# Shaping a minibinder against MraZ

Our target is the transcriptional regulator MraZ, from Spirochaetales.

Here is the target sequence: MLLTGEYIVRIDEKGRVSIPSKLRALLGVSQVVVTKGFDGECLAIFTPQFFDETVTNAIAGADGLQILSPTVRKFTRKFVSPSQNVDLDSNGRINIPPSLREHAQLELKQEIVLIGMGKYIELWNKEKYEALDSDESISDLAQELSRMNRS

And here is the 92-residue minibinder we start from: SRADKLFEKILASLEKFLQKLGGKKITLTHKKLPKDFGRDAYEIKVDLSKMKDPKKDKKKIAHHLFKNFDEPDIVLNKLKPAIVTIEITINN

Folding the sequences together gives this model.
């Protein structure tokens, strides 16, 4: 089952965010991995299993010496190194680490947006999310993805 | 119960706000949900299909709830274009 939907929640005084009940049920875990999102000003929330798969697939190389690639090291510093394992508390909340709150410009007691992205969740500052602008059609994006996968 | 009393207060506040926002154009239903981690949980559905700009109205509804209520966990689901589903969970 895919993680879907757009949710508005509030980050509380302690930096905690409630994970919506439907997303918690689909995640099926009591611990998640939180790191910097792919678009730079958001966070990404993964199950530990999918995080491991994502990293492994991203750094897979034909030559088998992935750590020697400057691109792999840059990716690792931006995506893997800042990641943190975070437990869901007894009320279904996660505490967003302060460094990640700073990255995503999350202020306490503010509204934030959680977005189901299929296999993971994005977390956005509300104003940053509302400022996103994309005029590309679903059809255009699907054609782009098809060309990328065939290359 | 304390949770039911707080929920009724939230519901009354929201109903008053919705009357001002769009009057009879806005309909609301609610129900009690199964407990969530032992906490009382409730669902409110607000139908904005008769409103001119449901996207903007959803933002106003969210702001009203978060501005006026700190204790409950409030989650707004915006999956449908003109329906907002609000989950409210209250600690015992």
């Amino acid at each position: 089952m895919l993680l879907t939907g757009e949710y508005i929640v509030r980050i509380d005084e302690k930096g905690r965010v409630s994970i919506p009940s439907k997303l918690r049920a689909l995640l099926g875990v009591s611990q998640v991995v939180v790191t910097k999102g792919f678009d730079g000003e958001c966070l990404a929330i993964f199950t530990p299993q999918f995080f491991d798969e994502t990293v492994t697939n991203a750094i897979a190389g034909a030559d088998g010496l992935q750590i020697l690639s400057p691109t792999v090291r840059k990716f690792t510093r931006k995506f893997v190194s800042p990641s943190q394992n975070v437990d869901l508390d007894s009320n279904g909340r996660i505490n967003i680490p302060p460094s990640l709150r700073e990255h995503a410009q999350l202020e306490l007691k503010q509204e934030i947006v959680l977005i189901g992205m299929g296999k993971y969740i994005e977390l956005w500052n509300k104003e940053k999310y509302e400022a996103l602008d994309s005029d590309e059609s679903i059809s255009d994006l699907a054609q782009e993805l098809s060309r990328m996968n065939r290359s | 119960s304390r949770a039911d009393k707080l929920f009724e207060k939230i519901l009354a506040s929201l109903e008053k706000f919705l009357q001002k926002l769009g009057g009879k154009k806005i309909t609301l239903t609610h129900k009690k949900l199964p407990k969530d981690f032992g906490r009382d949980a409730y669902e409110i559905k607000v139908d904005l299909s008769k409103m001119k700009d449901p996207k903007k109205d959803k933002k106003k509804i969210a702001h009203h709830l978060f501005k006026n209520f700190d204790e409950p966990d409030i989650v707004l689901n915006k999956l449908k274009p003109a329906i907002v589903t609000i989950e409210i969970t209250i600690n015992n």

Every structure here is predicted, and every verdict on binding is inferred from those structures, with nothing measured.

## The second helix and the neighbouring loops and strand

We begin with Lys59Asn, and the predicted binding call is a gain. In the binder's second helix, Lys59 forms a salt bridge with target Glu130. Asparagine instead hydrogen-bonds to both Glu130 and target Lys126, while binder Lys78 picks up a salt bridge to Glu130. A neutral amide can both donate and accept hydrogen bonds, which may suit this patch of mixed charge. This variant becomes the incumbent, the design on which we make the next swaps.

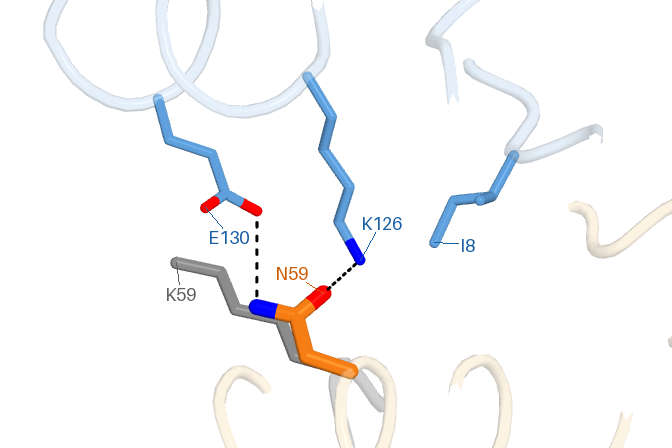
Lys59Asn beside target Ile8, Lys126 and Glu130, with the old side chain gray, the new one orange and the target's residues blue. The close-ups each come from a single predicted structure, whose polar contacts are dashed; only those that persist from model to model count as bonds in the text.

Phe37His + Asp70Tyr + Leu76Met leaves the modelled hold on the target far looser. In the incumbent, two loop residues reach target arginines: Phe37 rests against Arg24, and Asp70 pairs with Arg10. Leu76, in the binder's third strand, bonds backbone to backbone with target Ile8. The variant cannot be placed reliably on the target, so we have no new contacts to read and cannot single out a swap.

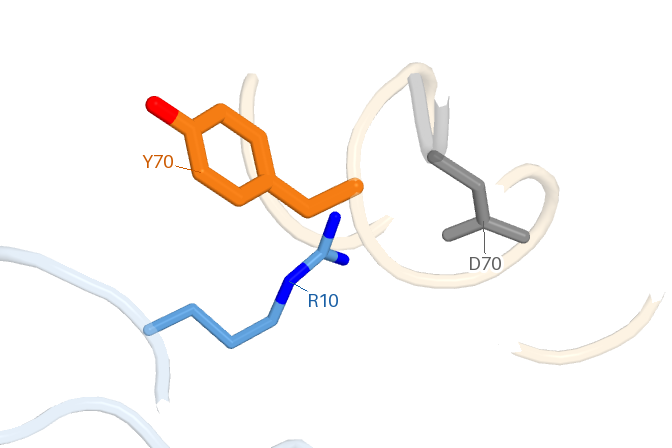
Asp70Tyr near target Arg10, with the variant laid onto the earlier design's pose.

Ala62Leu + Asp73Asn + Leu79His is worth a look, because it is predicted to impair binding. The small Ala62 fits against target Ile8, whereas leucine only grazes that area. Asp73, in the third strand, has a hydrogen bond to target Ser18 and a salt bridge to target Arg93; asparagine gives up both and lies against target Val9 and Pro20. Position 79 loses an already faint contact. The whole binder shifts, its strand pairs differently with the target, and Asn59 loses its hydrogen bonds. A new bridge from binder Glu71 to Arg93 apparently does not compensate.

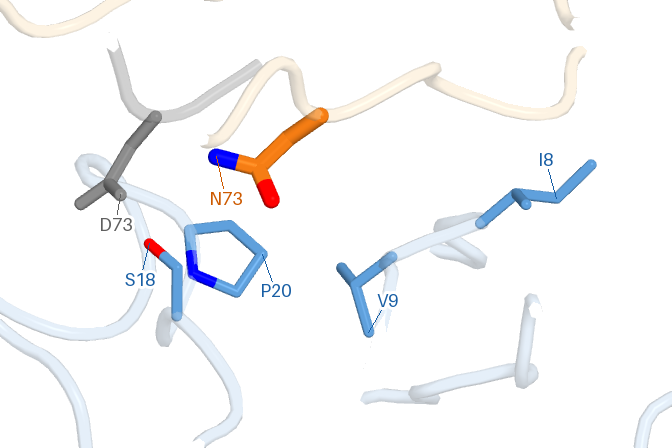
Asp73Asn with target Ile8, Val9, Ser18 and Pro20, the old binder laid onto the new pose.

For computed binding, Phe66Asp is very harmful. From the second helix, Phe66 lays its ring across target Ile8, Val9, Arg10 and Glu111, and makes a backbone hydrogen bond with Arg10. With aspartate, no convincing bound arrangement emerges. The likely reason is that a short, charged side chain covers little of this surface and is costly to take out of water.

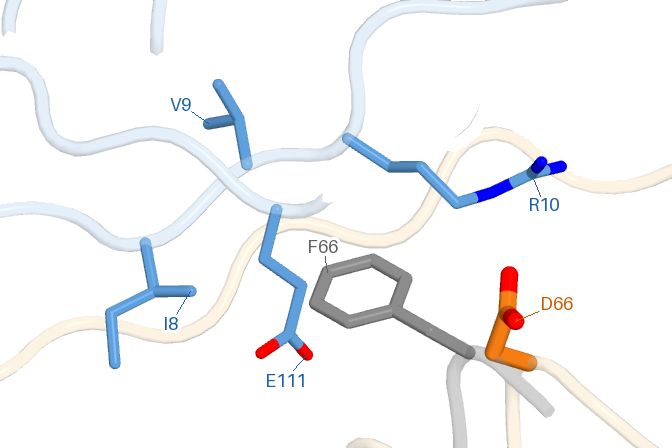
Phe66Asp with target Ile8, Val9, Arg10 and Glu111.

As for Phe66Trp + Val75Tyr + Leu76Phe, the binder is expected to end up binding far worse. All three swaps add bulk where the chains already meet: binder Val75 sits against target Tyr7, Val9 and Pro20, and both Phe66 and Leu76 touch target Ile8. Crowding is plausible, but the variant's placement is too uncertain to show it.

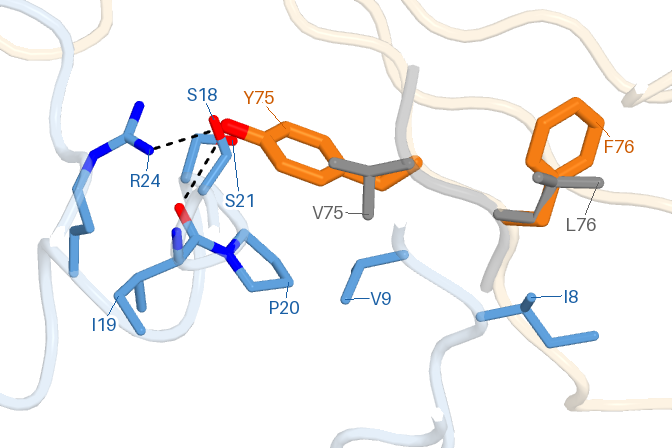
Val75Tyr and Leu76Phe among target residues including Ile8, Val9, Ser18 and Pro20.

Grafting Phe66Lys onto the incumbent greatly loosens its predicted grip. Again we remove the ring that covers target Ile8 through Arg10, and again the binder finds no dependable position. Lysine could in principle pair with target Glu111, but it would also bring positive charge toward Arg10. Since either charge fares badly, I suspect this site needs the ring's packing.

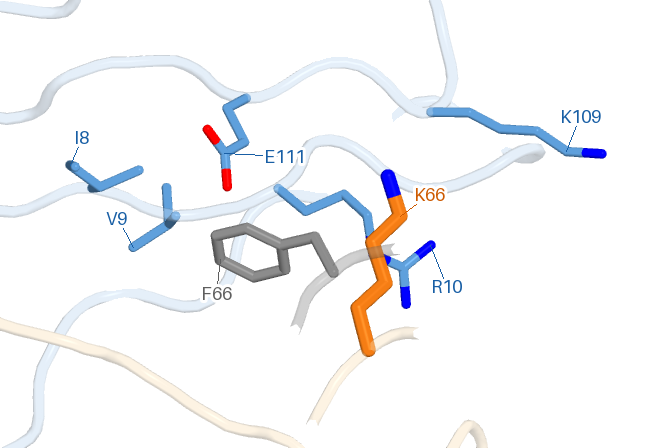
Phe66Lys with target Ile8, Val9, Arg10, Lys109 and Glu111.

## Around target Arg24 and Arg10

The computed binding call for Asp36Trp is a loss. Asp36, in a binder loop, forms a salt bridge with target Arg24. Tryptophan still leans on that arginine, but cannot offer an opposite charge. Aromatic rings often do well beside arginine, yet from this position the charge pair seems to be worth more.

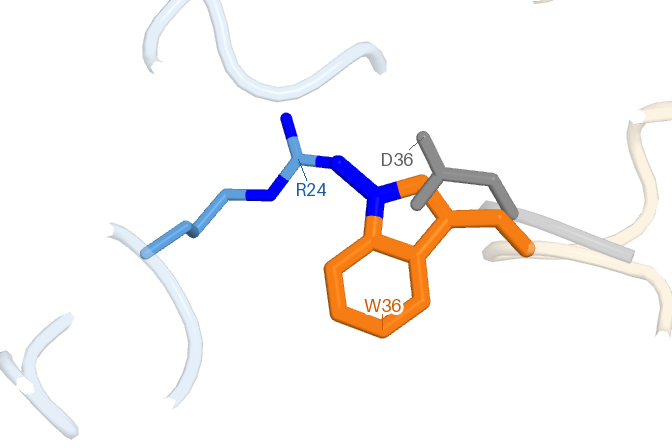
Asp36Trp beside target Arg24.

Leu28Glu + Phe66Ala + Lys80Glu leaves the predicted hold much looser than the incumbent's. Binder positions 28 and 80 have no lasting contact with the target, before or after. Alanine at 66 still reaches target Arg10 and Glu111, but no longer Ile8 or Val9. Binder Leu76 also stops packing against Ile8, and hydrogen bonds go missing from Asn59 to target Lys126 and from Phe69 to Arg10. The lost ring is the natural suspect, though glutamate in place of Leu28, in the first strand, could also unsettle the fold.

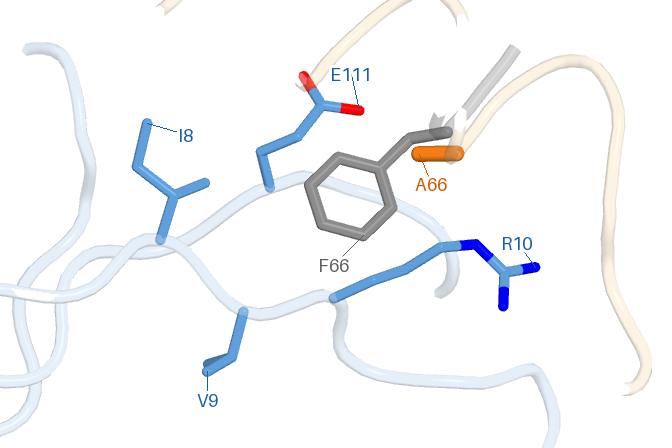
Phe66Ala with target Ile8, Val9, Arg10 and Glu111.

Asp70Glu deserves a look, because it leaves predicted binding about where it is. The longer side chain trades a salt bridge with target Arg10 for one with target Lys109, and the residue makes a backbone hydrogen bond with Arg10. One charge pair may simply stand in for the other. We keep the incumbent, with its aspartate.

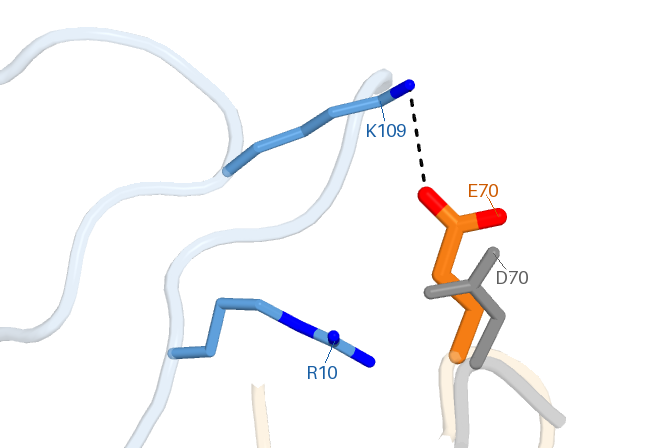
Asp70Glu with target Arg10 and Lys109.

For modelled binding, Lys58Tyr + Phe66His + Asn77Thr is beneficial. Lys58, in the second helix, has no regular partner on the target, whereas tyrosine reaches target Ile8. Histidine at 66 preserves the phenylalanine's contacts and adds a hydrogen bond to target Glu111, as a flat ring with polar nitrogens can. Threonine at 77 stays against target Tyr7 and adds a hydrogen bond to the backbone of target Glu6.

There are costs: binder Lys78 loses its backbone bond and salt bridge to Glu6, and Asp73 now touches target Ser18 without a hydrogen bond. Each swap adds something, so none can claim the gain alone. All three go forward in the new incumbent.

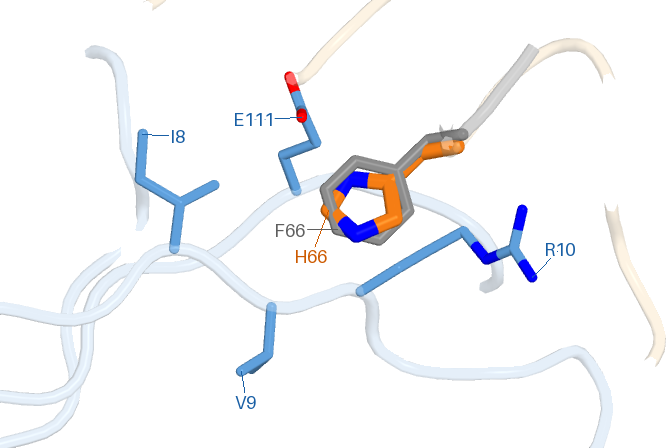
Phe66His with target Ile8, Val9, Arg10 and Glu111.

As for Phe37Asp + His63Arg + Glu87Leu, the binder ends up binding worse in the prediction. It does gain salt bridges, from Asp37 to target Arg24 and from Arg63, in the second helix, to target Glu111. But Phe37 spreads over Arg24 and the target loop of Ser90, Asn91 and Gly92, and aspartate leaves that loop uncovered. In the fourth strand, leucine drops Glu87's hydrogen bond to target Ser21. The new charge pairs apparently do not repay those losses.

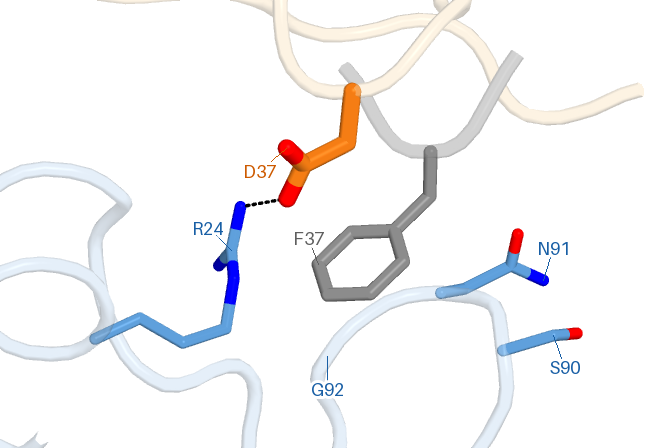
Phe37Asp with target Arg24, Ser90, Asn91 and Gly92.

Grafting His66Glu + Val75Thr + Thr77Tyr onto the incumbent sharply loosens its modelled grip. Glutamate at 66 merely brushes target Arg10, and the binder moves. Thr75 now hydrogen-bonds to target Ser18, while Tyr77 takes over the valine's patch on target Tyr7, Val9 and Pro20. Binder Phe37 comes away from target Arg24, and binder Lys55 approaches the like charge of target Lys126. This fits a need for a ring at 66, although the strand swaps may contribute.

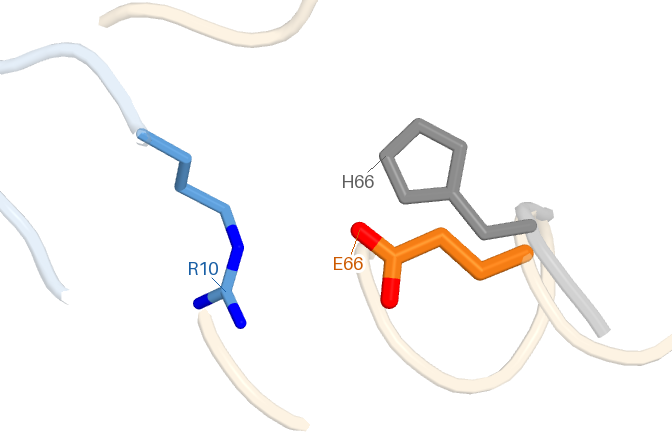
His66Glu near target Arg10, with the old binder laid onto the new pose.

The predicted binding call for Tyr58Leu + Asp70Gly + Lys78Ile is essentially no change. Leucine at 58 contacts target Ile8 as tyrosine does, and position 78 stays at the fringe of target Glu6. Glycine at 70 gives up the salt bridge to target Arg10 but keeps the backbone hydrogen bond, while His66 loses its own backbone bond to that residue. The charge at 70 therefore looks dispensable, at least alongside these swaps. The incumbent stays.

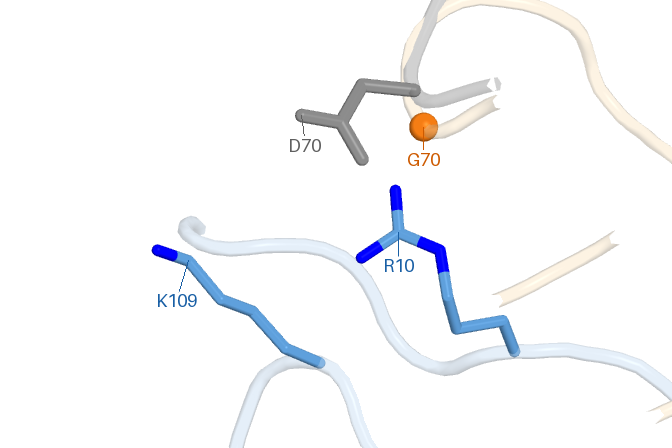
Asp70Gly with target Arg10 and Lys109.

## The target's stretch from Ser90 to Arg93

Phe37Gly + Met51Glu + Glu87Asn leaves the computed hold looser. Glycine has no side chain to replace Phe37's packing against target Arg24 and Ser90 through Gly92, and asparagine at 87 loses the hydrogen bond to target Ser21. Loop position 51 makes no sustained contact either way. As before, positions 37 and 87 change together, so we cannot separate their effects.

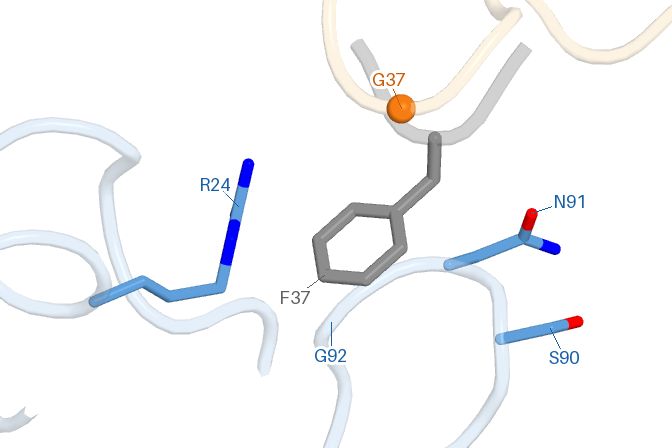
Phe37Gly with target Arg24, Ser90, Asn91 and Gly92.

His64Phe + Lys78Leu + Asn91Asp is worth a look, because it improves predicted binding. The binder's own Asn91, in a loop, only skims target Asn91 and Arg93; as aspartate, it forms a salt bridge with Arg93. Position 64, in the second helix, has no settled target contact in either form, and 78 remains marginal to target Glu6. The salt bridge is the visible explanation, but the other swaps could help in ways the contacts do not reveal. We carry all three forward.

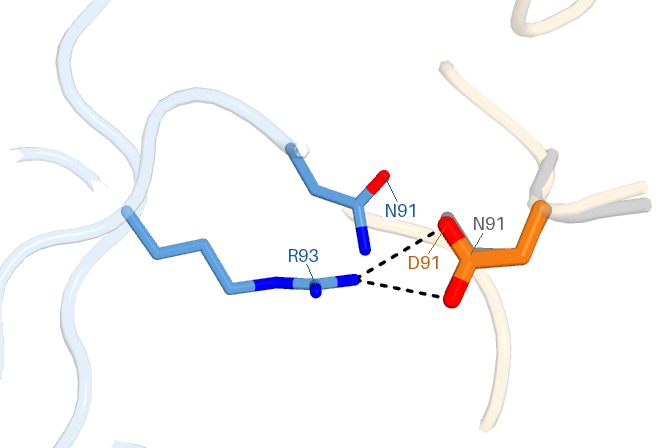
Binder swap Asn91Asp beside target Asn91 and Arg93.

## The interface as a whole

That variant is our best overall, with a confidently modelled interface and far better predicted binding than the start. It carries Lys58Tyr + Lys59Asn + His64Phe + Phe66His + Asn77Thr + Lys78Leu + Asn91Asp.

Here is its sequence: SRADKLFEKILASLEKFLQKLGGKKITLTHKKLPKDFGRDAYEIKVDLSKMKDPKKDYNKIAHFLHKNFDEPDIVLTLLKPAIVTIEITIDN

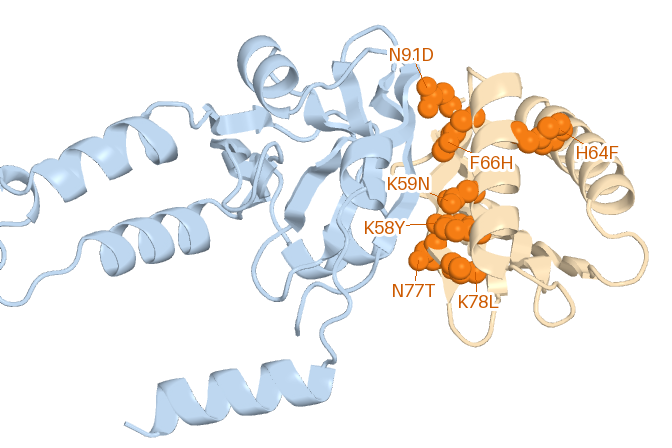
The whole final complex, with the target pale blue, the binder pale orange and the side chains that differ from the start as orange spheres.

So what does MraZ want from a binder? The predictions favor covering its strand from Glu6 to Arg10. At binder position 66, that means a modest ring, phenylalanine or histidine. Around it, the best design has a small Ala62 and a packing side chain at 58 against target Ile8, while Val75, Leu76 and Thr77 supply packing and bonds to the target's backbone.

Farther out, the predictions favor a neutral amide at binder position 59 and an acid at 36, facing target Arg24. With less certainty, because the swaps come in groups, they favor phenylalanine at 37, glutamate at 87 and aspartates at 73 and 91, both facing target Arg93. Positions 70 and 78 appear more forgiving.

The clearest things to avoid are aspartate or lysine in place of the ring at 66. Enlarging 66, 75 and 76 together is also strongly disfavored, and a new salt bridge is no guarantee of better predicted binding when it comes at the expense of existing packing.